Scientist: The target is an ECF-subfamily RNA polymerase sigma-70 factor from Streptomycetaceae, and the design is a 69-residue minibinder.

Target: MNHGLRMQRSRPVGDAGSPAACTVPGRATAHVDDLLVQIAHGSRDALGELYDLLAPLLLELLRSRLPVGADARSALVDGFSRVWRQAPSYEPGPHGLDWVIDRVTGEVTEPER

Starting design: SLETFIRLYEPNFDKGSPFYRALLELAERPFRSAEEARAAFLEIRRRFPDTREVRLAELILEVYLRLQQ

In silico complex, binder last:
Amino acid sequence: MNHGLRMQRSRPVGDAGSPAACTVPGRATAHVDDLLVQIAHGSRDALGELYDLLAPLLLELLRSRLPVGADARSALVDGFSRVWRQAPSYEPGPHGLDWVIDRVTGEVTEPER
Amino acid sequence: SLETFIRLYEPNFDKGSPFYRALLELAERPFRSAEEARAAFLEIRRRFPDTREVRLAELILEVYLRLQQ
Repeated sequence: MNHGLRMQRSRPVGDAGSPAACTVPGRATAHVDDLLVQIAHGSRDALGELYDLLAPLLLELLRSRLPVGADARSALVDGFSRVWRQAPSYEPGPHGLDWVIDRVTGEVTEPER
Repeated sequence: SLETFIRLYEPNFDKGSPFYRALLELAERPFRSAEEARAAFLEIRRRFPDTREVRLAELILEVYLRLQQ
């Protein structure tokens, strides 16, 4: 299971360079967390940015989990539709990447409205 | 492979940069665990500023490591 790792910079370990990133990001997932907050507040621009950021990676992940010949692109679009609808009910925190992956690949077959 | 994932984002990287070279070298290494891979990436990250490229590379690594589960 993944454990959090601290991000480092050219300086000693820690959140060098920004107070706003003091606990962020052993995983560079802080941007995803921030986008999810914006998506929860209705930002379509943030949804588009999240899609552009993650779509190539999530498409490959879907291809690895879906049966051969399955329509991974449609599954990806459906997953991001769930992200859009469900982001307002996601409590903000440092686990946004995991949450997005779950919505796209894990629990994505269950309708949630 | 990790290199395959990195190549999906090739336009987002400066292919001539020392960081991109270090990233590709990381992608060639065998790792015994996700934790070892993360530690190796953190060593690379210490050598470079906290840029968008560096954060993207870490995101790619995290997704790749989850694929290995």

How does the binder sit?

Colleague: It uses helices 1 and 4. On helix 1, Phe5, Leu8 and Tyr9 cover the target's Pro56, Leu57 and Glu60. On helix 4, Leu59, Ile60, Val63 and Leu67 meet a hydrophobic patch formed by target Leu53, Leu54, Leu57, Leu61 and Leu97. Binder Arg55 rests against target Ala28, and binder Arg66 pairs with target Asp98. Every structure and effect we discuss is predicted, and none is measured.

Scientist: Take N12R+L42A. Neither binder Asn12, on helix 1, nor Leu42, on helix 3, has a steady target contact. Could you tell me whether this is likely to hurt the interaction?

Colleague: No, it is predicted to help, and this becomes the best design so far. The pose shifts, and Arg12 hydrogen-bonds to the backbone of target Asp52. Its longer reach may contribute, but the edits arrive together, so neither can take the credit.

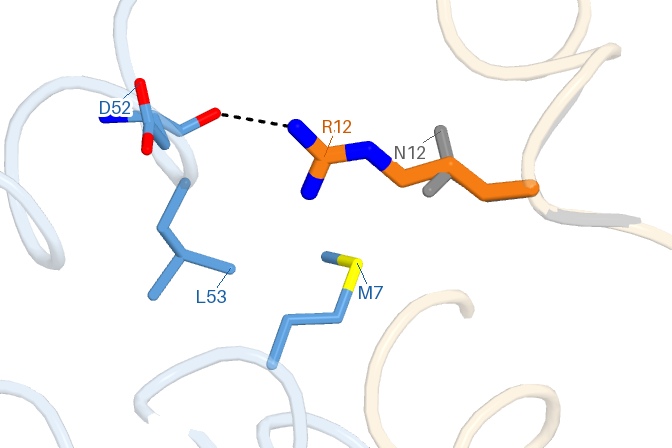
N12R near target Met7, Asp52 and Leu53, with the old binder laid onto the new pose, the old side chain gray, the new one orange and target residues blue. In every panel, a dashed line is a polar contact in that particular model; only those that persist from model to model count as bonds in the text.

Scientist: On the binder's helix 4, Arg52 has no stable partner, while Arg66 touches target Leu97 and forms a salt bridge with Asp98. Would R52M+R66N be a gain or a loss for binding?

Colleague: A large predicted loss, so both edits are dropped. No reliable pose emerges. Asparagine is short and neutral, which makes losing the salt bridge a plausible cause, though R52M could also matter.

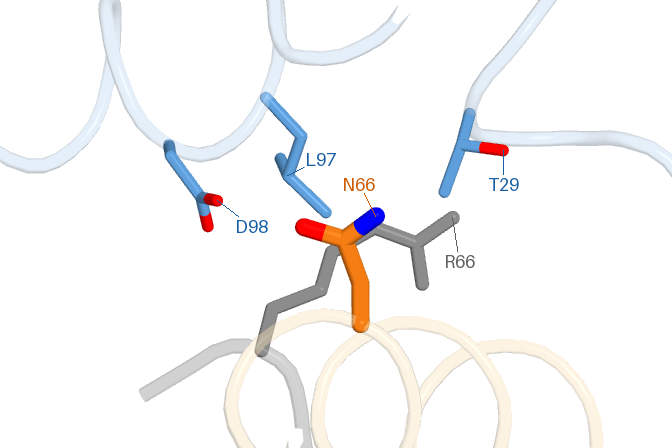
R66N with target Thr29, Leu97 and Asp98.

Scientist: Binder Thr4, on helix 1, makes no lasting contact, and Ile60 lies against target Leu57. For T4R+I60A, which way does binding move?

Colleague: Upward in the predictions, and both edits are kept. Arg4 forms a salt bridge with target Glu60, while Ala60 only grazes Leu57. The binder resettles, so its Glu58 hydrogen-bonds to the backbone of target Ala28, and its Glu62 and Val63 reach target Leu97 and Leu61, respectively. The charge pair, the room freed by alanine, or both may be responsible.

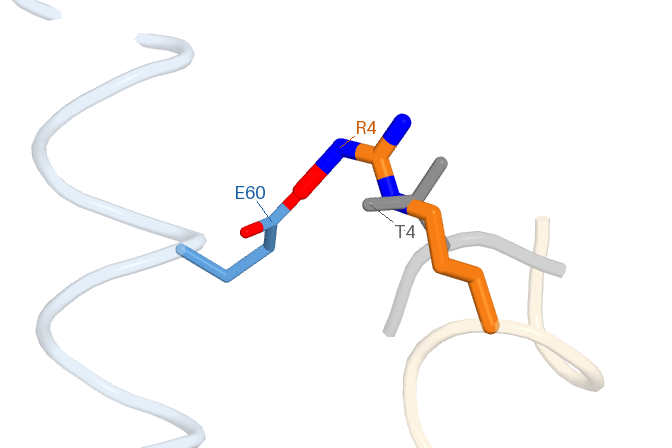
T4R with target Glu60.

Scientist: Would R38V+R55Y hurt how the binder sticks? Its Arg38, on helix 3, has no regular target partner, and its Arg55 now just brushes target Ala28.

Colleague: Yes, it's predicted to hurt badly, and the variant is set aside. Its placement is too uncertain to read contacts from. A rigid ring may fit poorly near Ala28, but I can't separate that from the helix 3 edit.

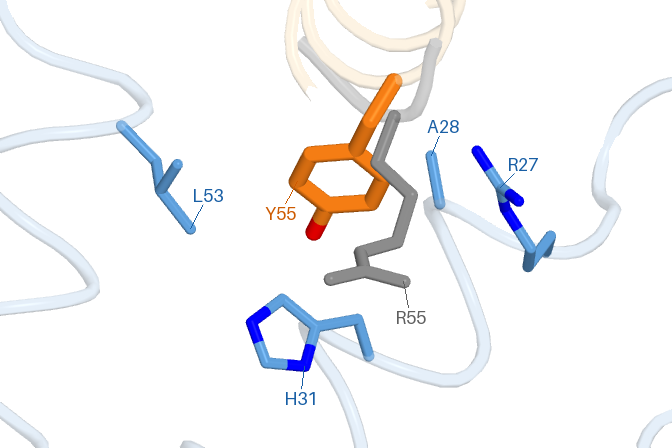
R55Y with target Arg27, Ala28, His31 and Leu53.

Scientist: Binder Arg12 currently forms a salt bridge with target Asp52. Is R12N, which restores the original residue, likely to hurt the interaction?

Colleague: No, predicted binding improves greatly, making this the best design so far. Asn12 holds no steady target contact, so the contacts don't explain the gain. This single edit does show that a residue making a modelled salt bridge can still be the less favorable choice.

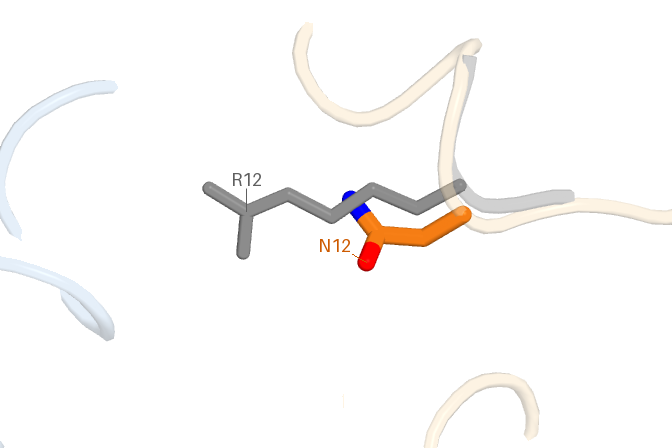
R12N, with the old binder laid onto the new pose and no target residue close enough to draw.

Scientist: Would N12R+F31V be a gain or a loss? Neither binder Asn12 nor Phe31, in a loop, consistently touches the target.

Colleague: A large computed loss, and neither edit stays. The new residues find no steady partners either. The result agrees with the preference for asparagine at binder position 12, and leaves the effect of F31V unknown.

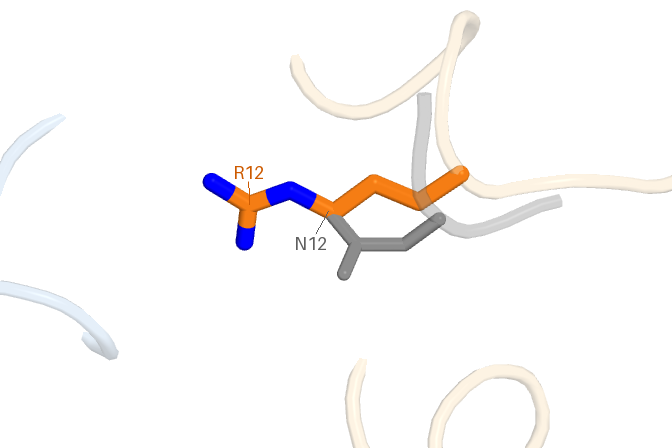
N12R, with no target residue close enough to draw.

Scientist: Binder Tyr9 hydrogen-bonds to the backbone of target Leu53 and lies against Pro56 and Leu57. Binder Ile44, on helix 3, has no stable contact. In which direction does Y9A+I44V move binding?

Colleague: Steeply downward, by prediction, so it isn't kept. Ala9 hardly reaches target Leu57, and binder Leu8 loses Pro56 and Leu57, although binder Arg55 gains contact with target Ala28. Removing the ring probably loosens helix 1's hold, but I44V may add to the damage.

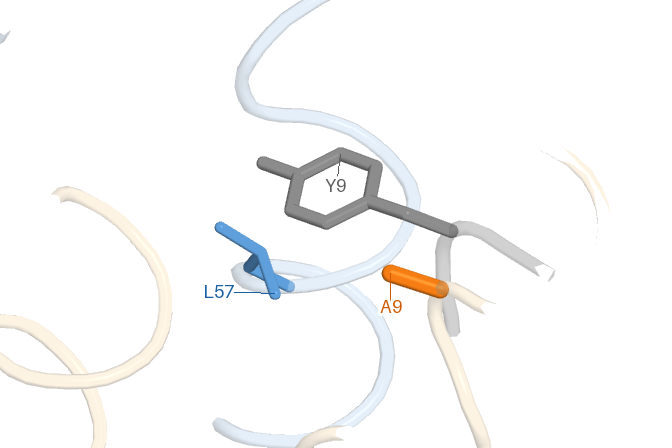
Y9A with target Leu57, the old binder laid onto the new pose.

Scientist: Would Y9A alone, removing that same ring and hydrogen bond, hurt how the binder sticks?

Colleague: Yes, it's predicted to hurt, so tyrosine stays. Ala9 touches target Leu57 and binder Arg55 gains Ala28, but binder Leu8 again loses Pro56 and Leu57, and binder Val63 loses Leu97. Tyrosine seems to support contacts beyond its own. The milder loss here suggests that I44V carries a separate cost.

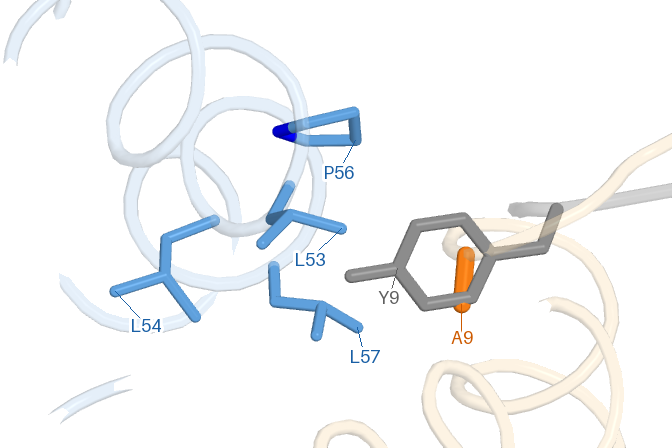
Y9A with target Leu53, Leu54, Pro56 and Leu57.

Scientist: Binder Asp50 sits in a loop without a steady partner, and Ala60 skims target Leu57. Could you say whether D50M+A60I is likely to hurt?

Colleague: Yes, it is expected to hurt a great deal, and both edits are discarded. Met50 finds no lasting contact. Ile60 presses against Leu57, but the pose shifts: binder Leu8 loses Leu57, Glu62 loses target Leu97, and Arg66 loses a backbone hydrogen bond to target Arg65. Bulk at binder position 60 may buy local contact at the expense of the wider fit, though the pair doesn't isolate that.

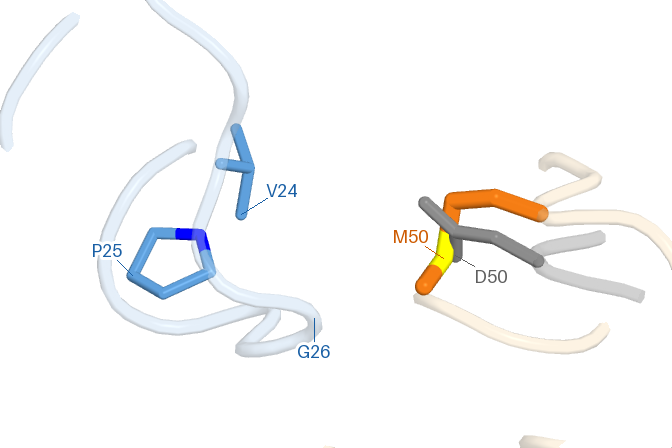
D50M with target Val24, Pro25 and Gly26.

Scientist: Binder Glu3, on helix 1, has no regular target contact. Is E3R a gain or a loss?

Colleague: Neither, as predicted binding is about the same, and the edit isn't adopted. Arg3 also lacks a partner, which is probably why reversing the charge matters so little.

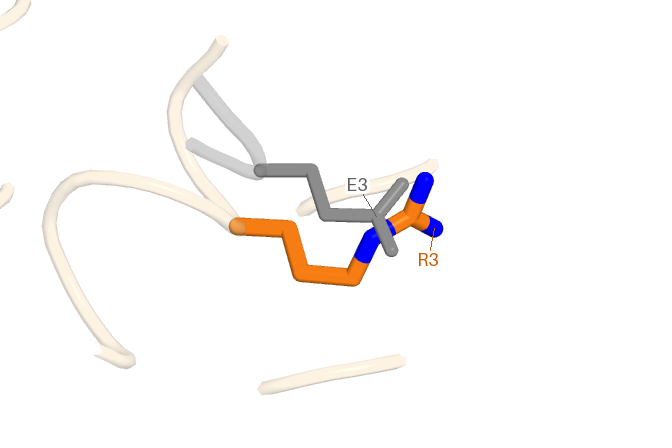
E3R, with no target residue near enough to show.

Scientist: For R38F+A60Y, what is the direction of any change? Binder Arg38 doesn't steadily engage the target, and Ala60 lightly touches target Leu57.

Colleague: Sharply downward in the modelling, so the best design so far stands. There is no dependable pose. Tyrosine may be too large for the space beside Leu57, though R38F could contribute.

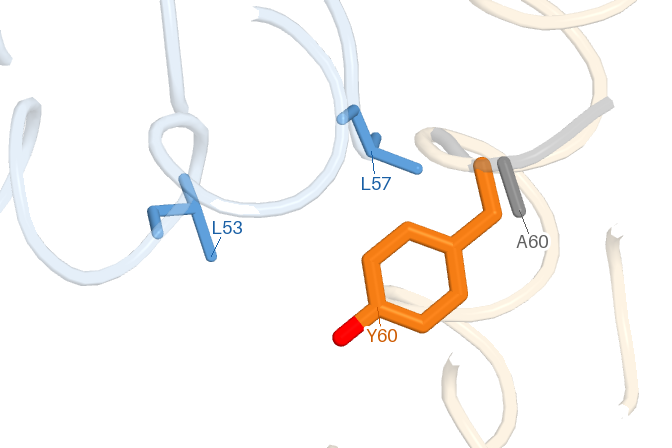
A60Y with target Leu53 and Leu57, the variant laid onto the earlier design's pose.

Scientist: Would Y9F+Q68R hurt binding? Binder Tyr9 bonds to target Leu53's backbone and covers Pro56 and Leu57, while Gln68, on helix 4, has no stable partner.

Colleague: Yes, it's predicted to hurt, and it isn't carried forward. Phe9 keeps the ring contacts but lacks the hydroxyl for the hydrogen bond, and Arg68 finds no partner. Binder Val63 loses target Leu97, while binder Arg55 gains Ala28. The missing hydroxyl is a likely cause, with Q68R not ruled out.

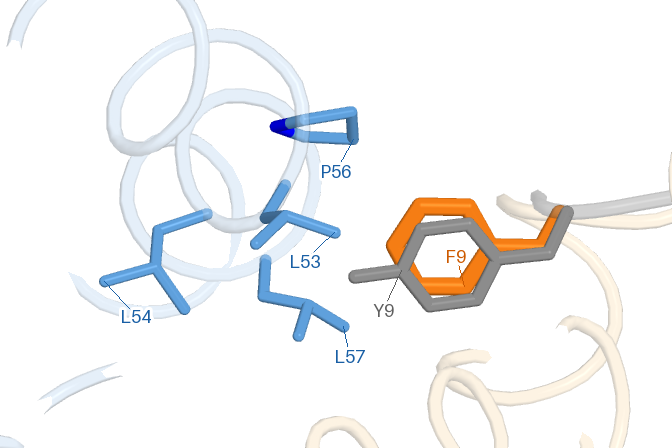
Y9F with target Leu53, Leu54, Pro56 and Leu57.

Scientist: Binder Leu67 rests against target Leu61 and Ser64, and binder Ile44 has no steady contact. Is I44V+L67M likely to hurt the interaction?

Colleague: Yes, the predicted loss is large, and both edits are dropped. Val44 makes no contact, the pose moves, and Met67 keeps only Leu61. Binder Arg66 loses its backbone hydrogen bond to target Arg65, though it also escapes that nearby positive charge. I44V might disturb the binder's own packing, but this pair can't assign the blame.

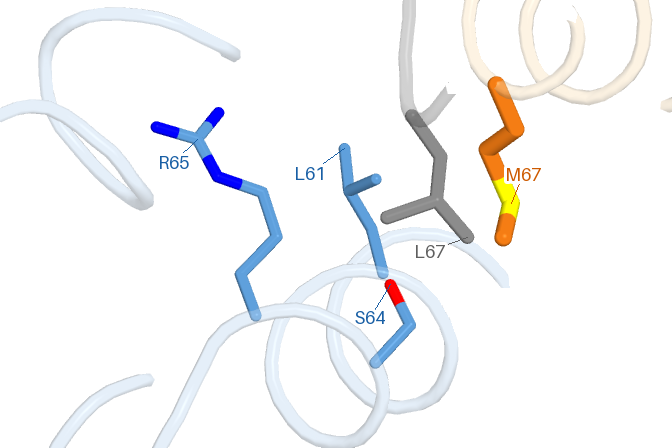
L67M with target Leu61, Ser64 and Arg65.

Scientist: Would A60F alone be a gain or a loss, given that the binder's alanine only grazes target Leu57?

Colleague: A large predicted loss, so alanine stays. No trustworthy pose appears. Together with the isoleucine and tyrosine variants, this suggests that a small side chain here lets helix 4 seat against the target.

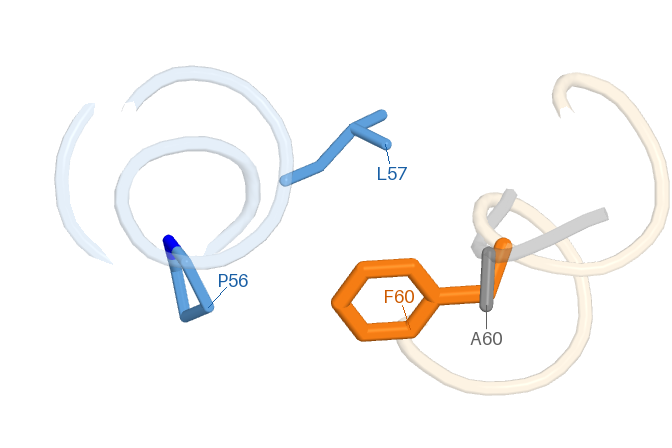
A60F with target Pro56 and Leu57.

Scientist: Binder Pro11, on helix 1, has no lasting contact, and Leu67 meets target Leu61 and Ser64. Which way does P11G+L67M move binding?

Colleague: Downward, as computed, and it isn't kept. Met67 retains those partners and Gly11 has none, so the contacts offer no explanation. Glycine may make helix 1 too flexible, but that is an inference.

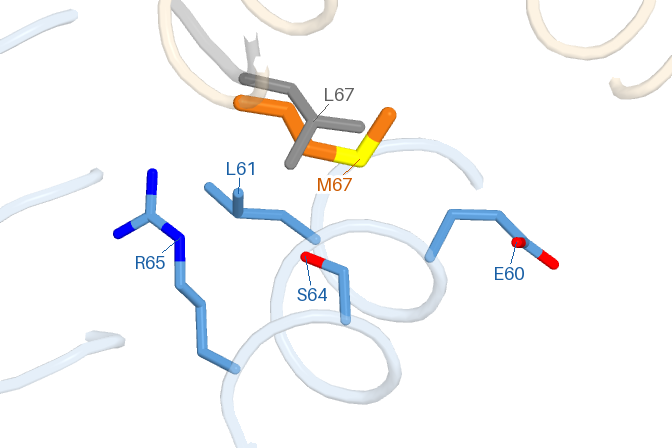
L67M with target Glu60, Leu61, Ser64 and Arg65.

Scientist: Binder Leu59, on helix 4, nestles among target Ala28, Leu53 and Leu54. Would L59M hurt how it sticks?

Colleague: Yes, it's predicted to hurt severely, so leucine remains. Met59 has the same neighbors, and binder Arg55 and Ala60 settle against target His31 and Leu57, respectively, but binder Val63 loses Leu97. This spot probably favors leucine's branched shape over a longer, more flexible chain.

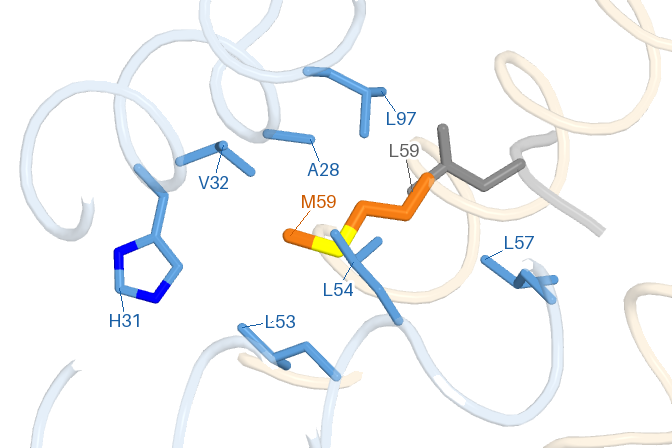
L59M with target Ala28, His31, Val32, Leu53, Leu54, Leu57 and Leu97.

Scientist: Could you tell me whether E3R+L67M is likely to hurt? Binder Glu3 has no steady partner, and Leu67 lies against target Leu61 and Ser64.

Colleague: No, the predicted interaction stays about the same, and the design is left as it was. Arg3 remains unpaired, Met67 keeps leucine's partners, and binder Arg55 gains target Ala28. Since E3R alone is neutral, methionine seems tolerated here, which points toward I44V and P11G in the earlier pairs.

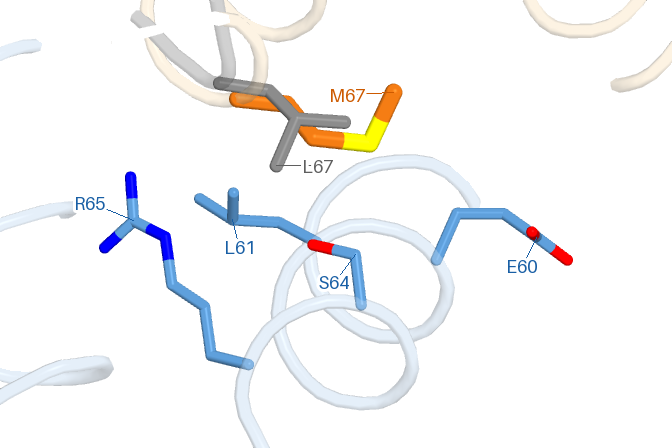
L67M beside target Glu60, Leu61, Ser64 and Arg65.

Scientist: Neither binder Ala34, on helix 3, nor the loop's Asp50 regularly touches the target. Would A34L+D50N be a gain or a loss?

Colleague: Neither one in the predictions, so it isn't adopted. Leu34 has no partner. Asn50 hydrogen-bonds to the backbone of target Gly26, and binder Glu58 leans against target Arg27 and forms a salt bridge with it. Those target residues lie in a loop, and the cost of ordering it may offset the new contacts.

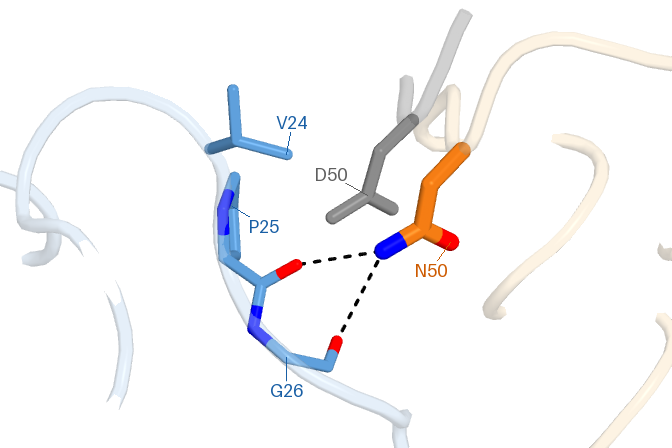
D50N with target Val24, Pro25 and Gly26.

Scientist: Which design is best overall?

Colleague: The one carrying T4R+L42A+I60A, with binder position 12 back to asparagine. It is predicted to bind far better than the start, and its interface is modelled with confidence.

Final design: SLERFIRLYEPNFDKGSPFYRALLELAERPFRSAEEARAAFAEIRRRFPDTREVRLAELALEVYLRLQQ

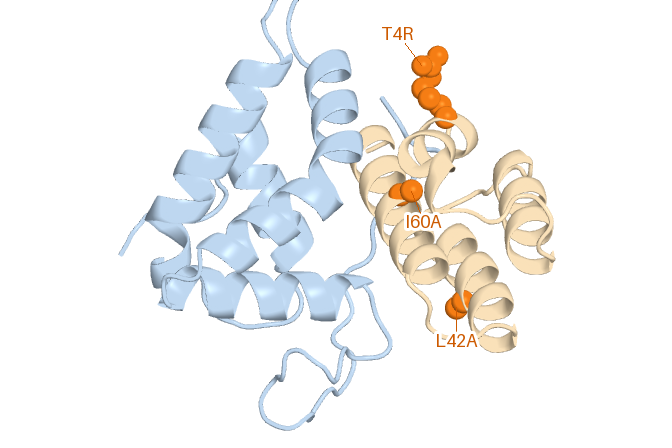
The whole final complex, with the target pale blue, the binder pale orange and side chains that differ from the start as orange spheres.

Scientist: So what does this target want from a binder?

Colleague: The predictions favor a closely fitted hydrophobic face over the leucine patch around target Leu57. Helix 1 supplies Phe5, Leu8 and Tyr9, whose ring, and probably hydroxyl, matter. Helix 4 supplies Leu59, where methionine does poorly, along with Val63 and Leu67, where methionine seems acceptable. Binder position 60 does best small.

Around that face, they favor complementary polar groups: binder Arg4 opposite target Glu60, binder Arg66 opposite target Asp98, Asp102 and Glu107, and binder Glu58 at target Ala28's backbone, though no variant isolates these. Some like charges remain close, with binder Arg45 near target Arg27 and binder Arg66 near target Arg65.

In the binder, the predictions argue against bulk at position 60, arginine at 12 in this setting, and trimming Tyr9. Less certainly, they discourage replacing Arg55, Arg66, Ile44 or Pro11. An added contact is worth judging by the whole fit, since it can leave predicted binding unchanged or weaker.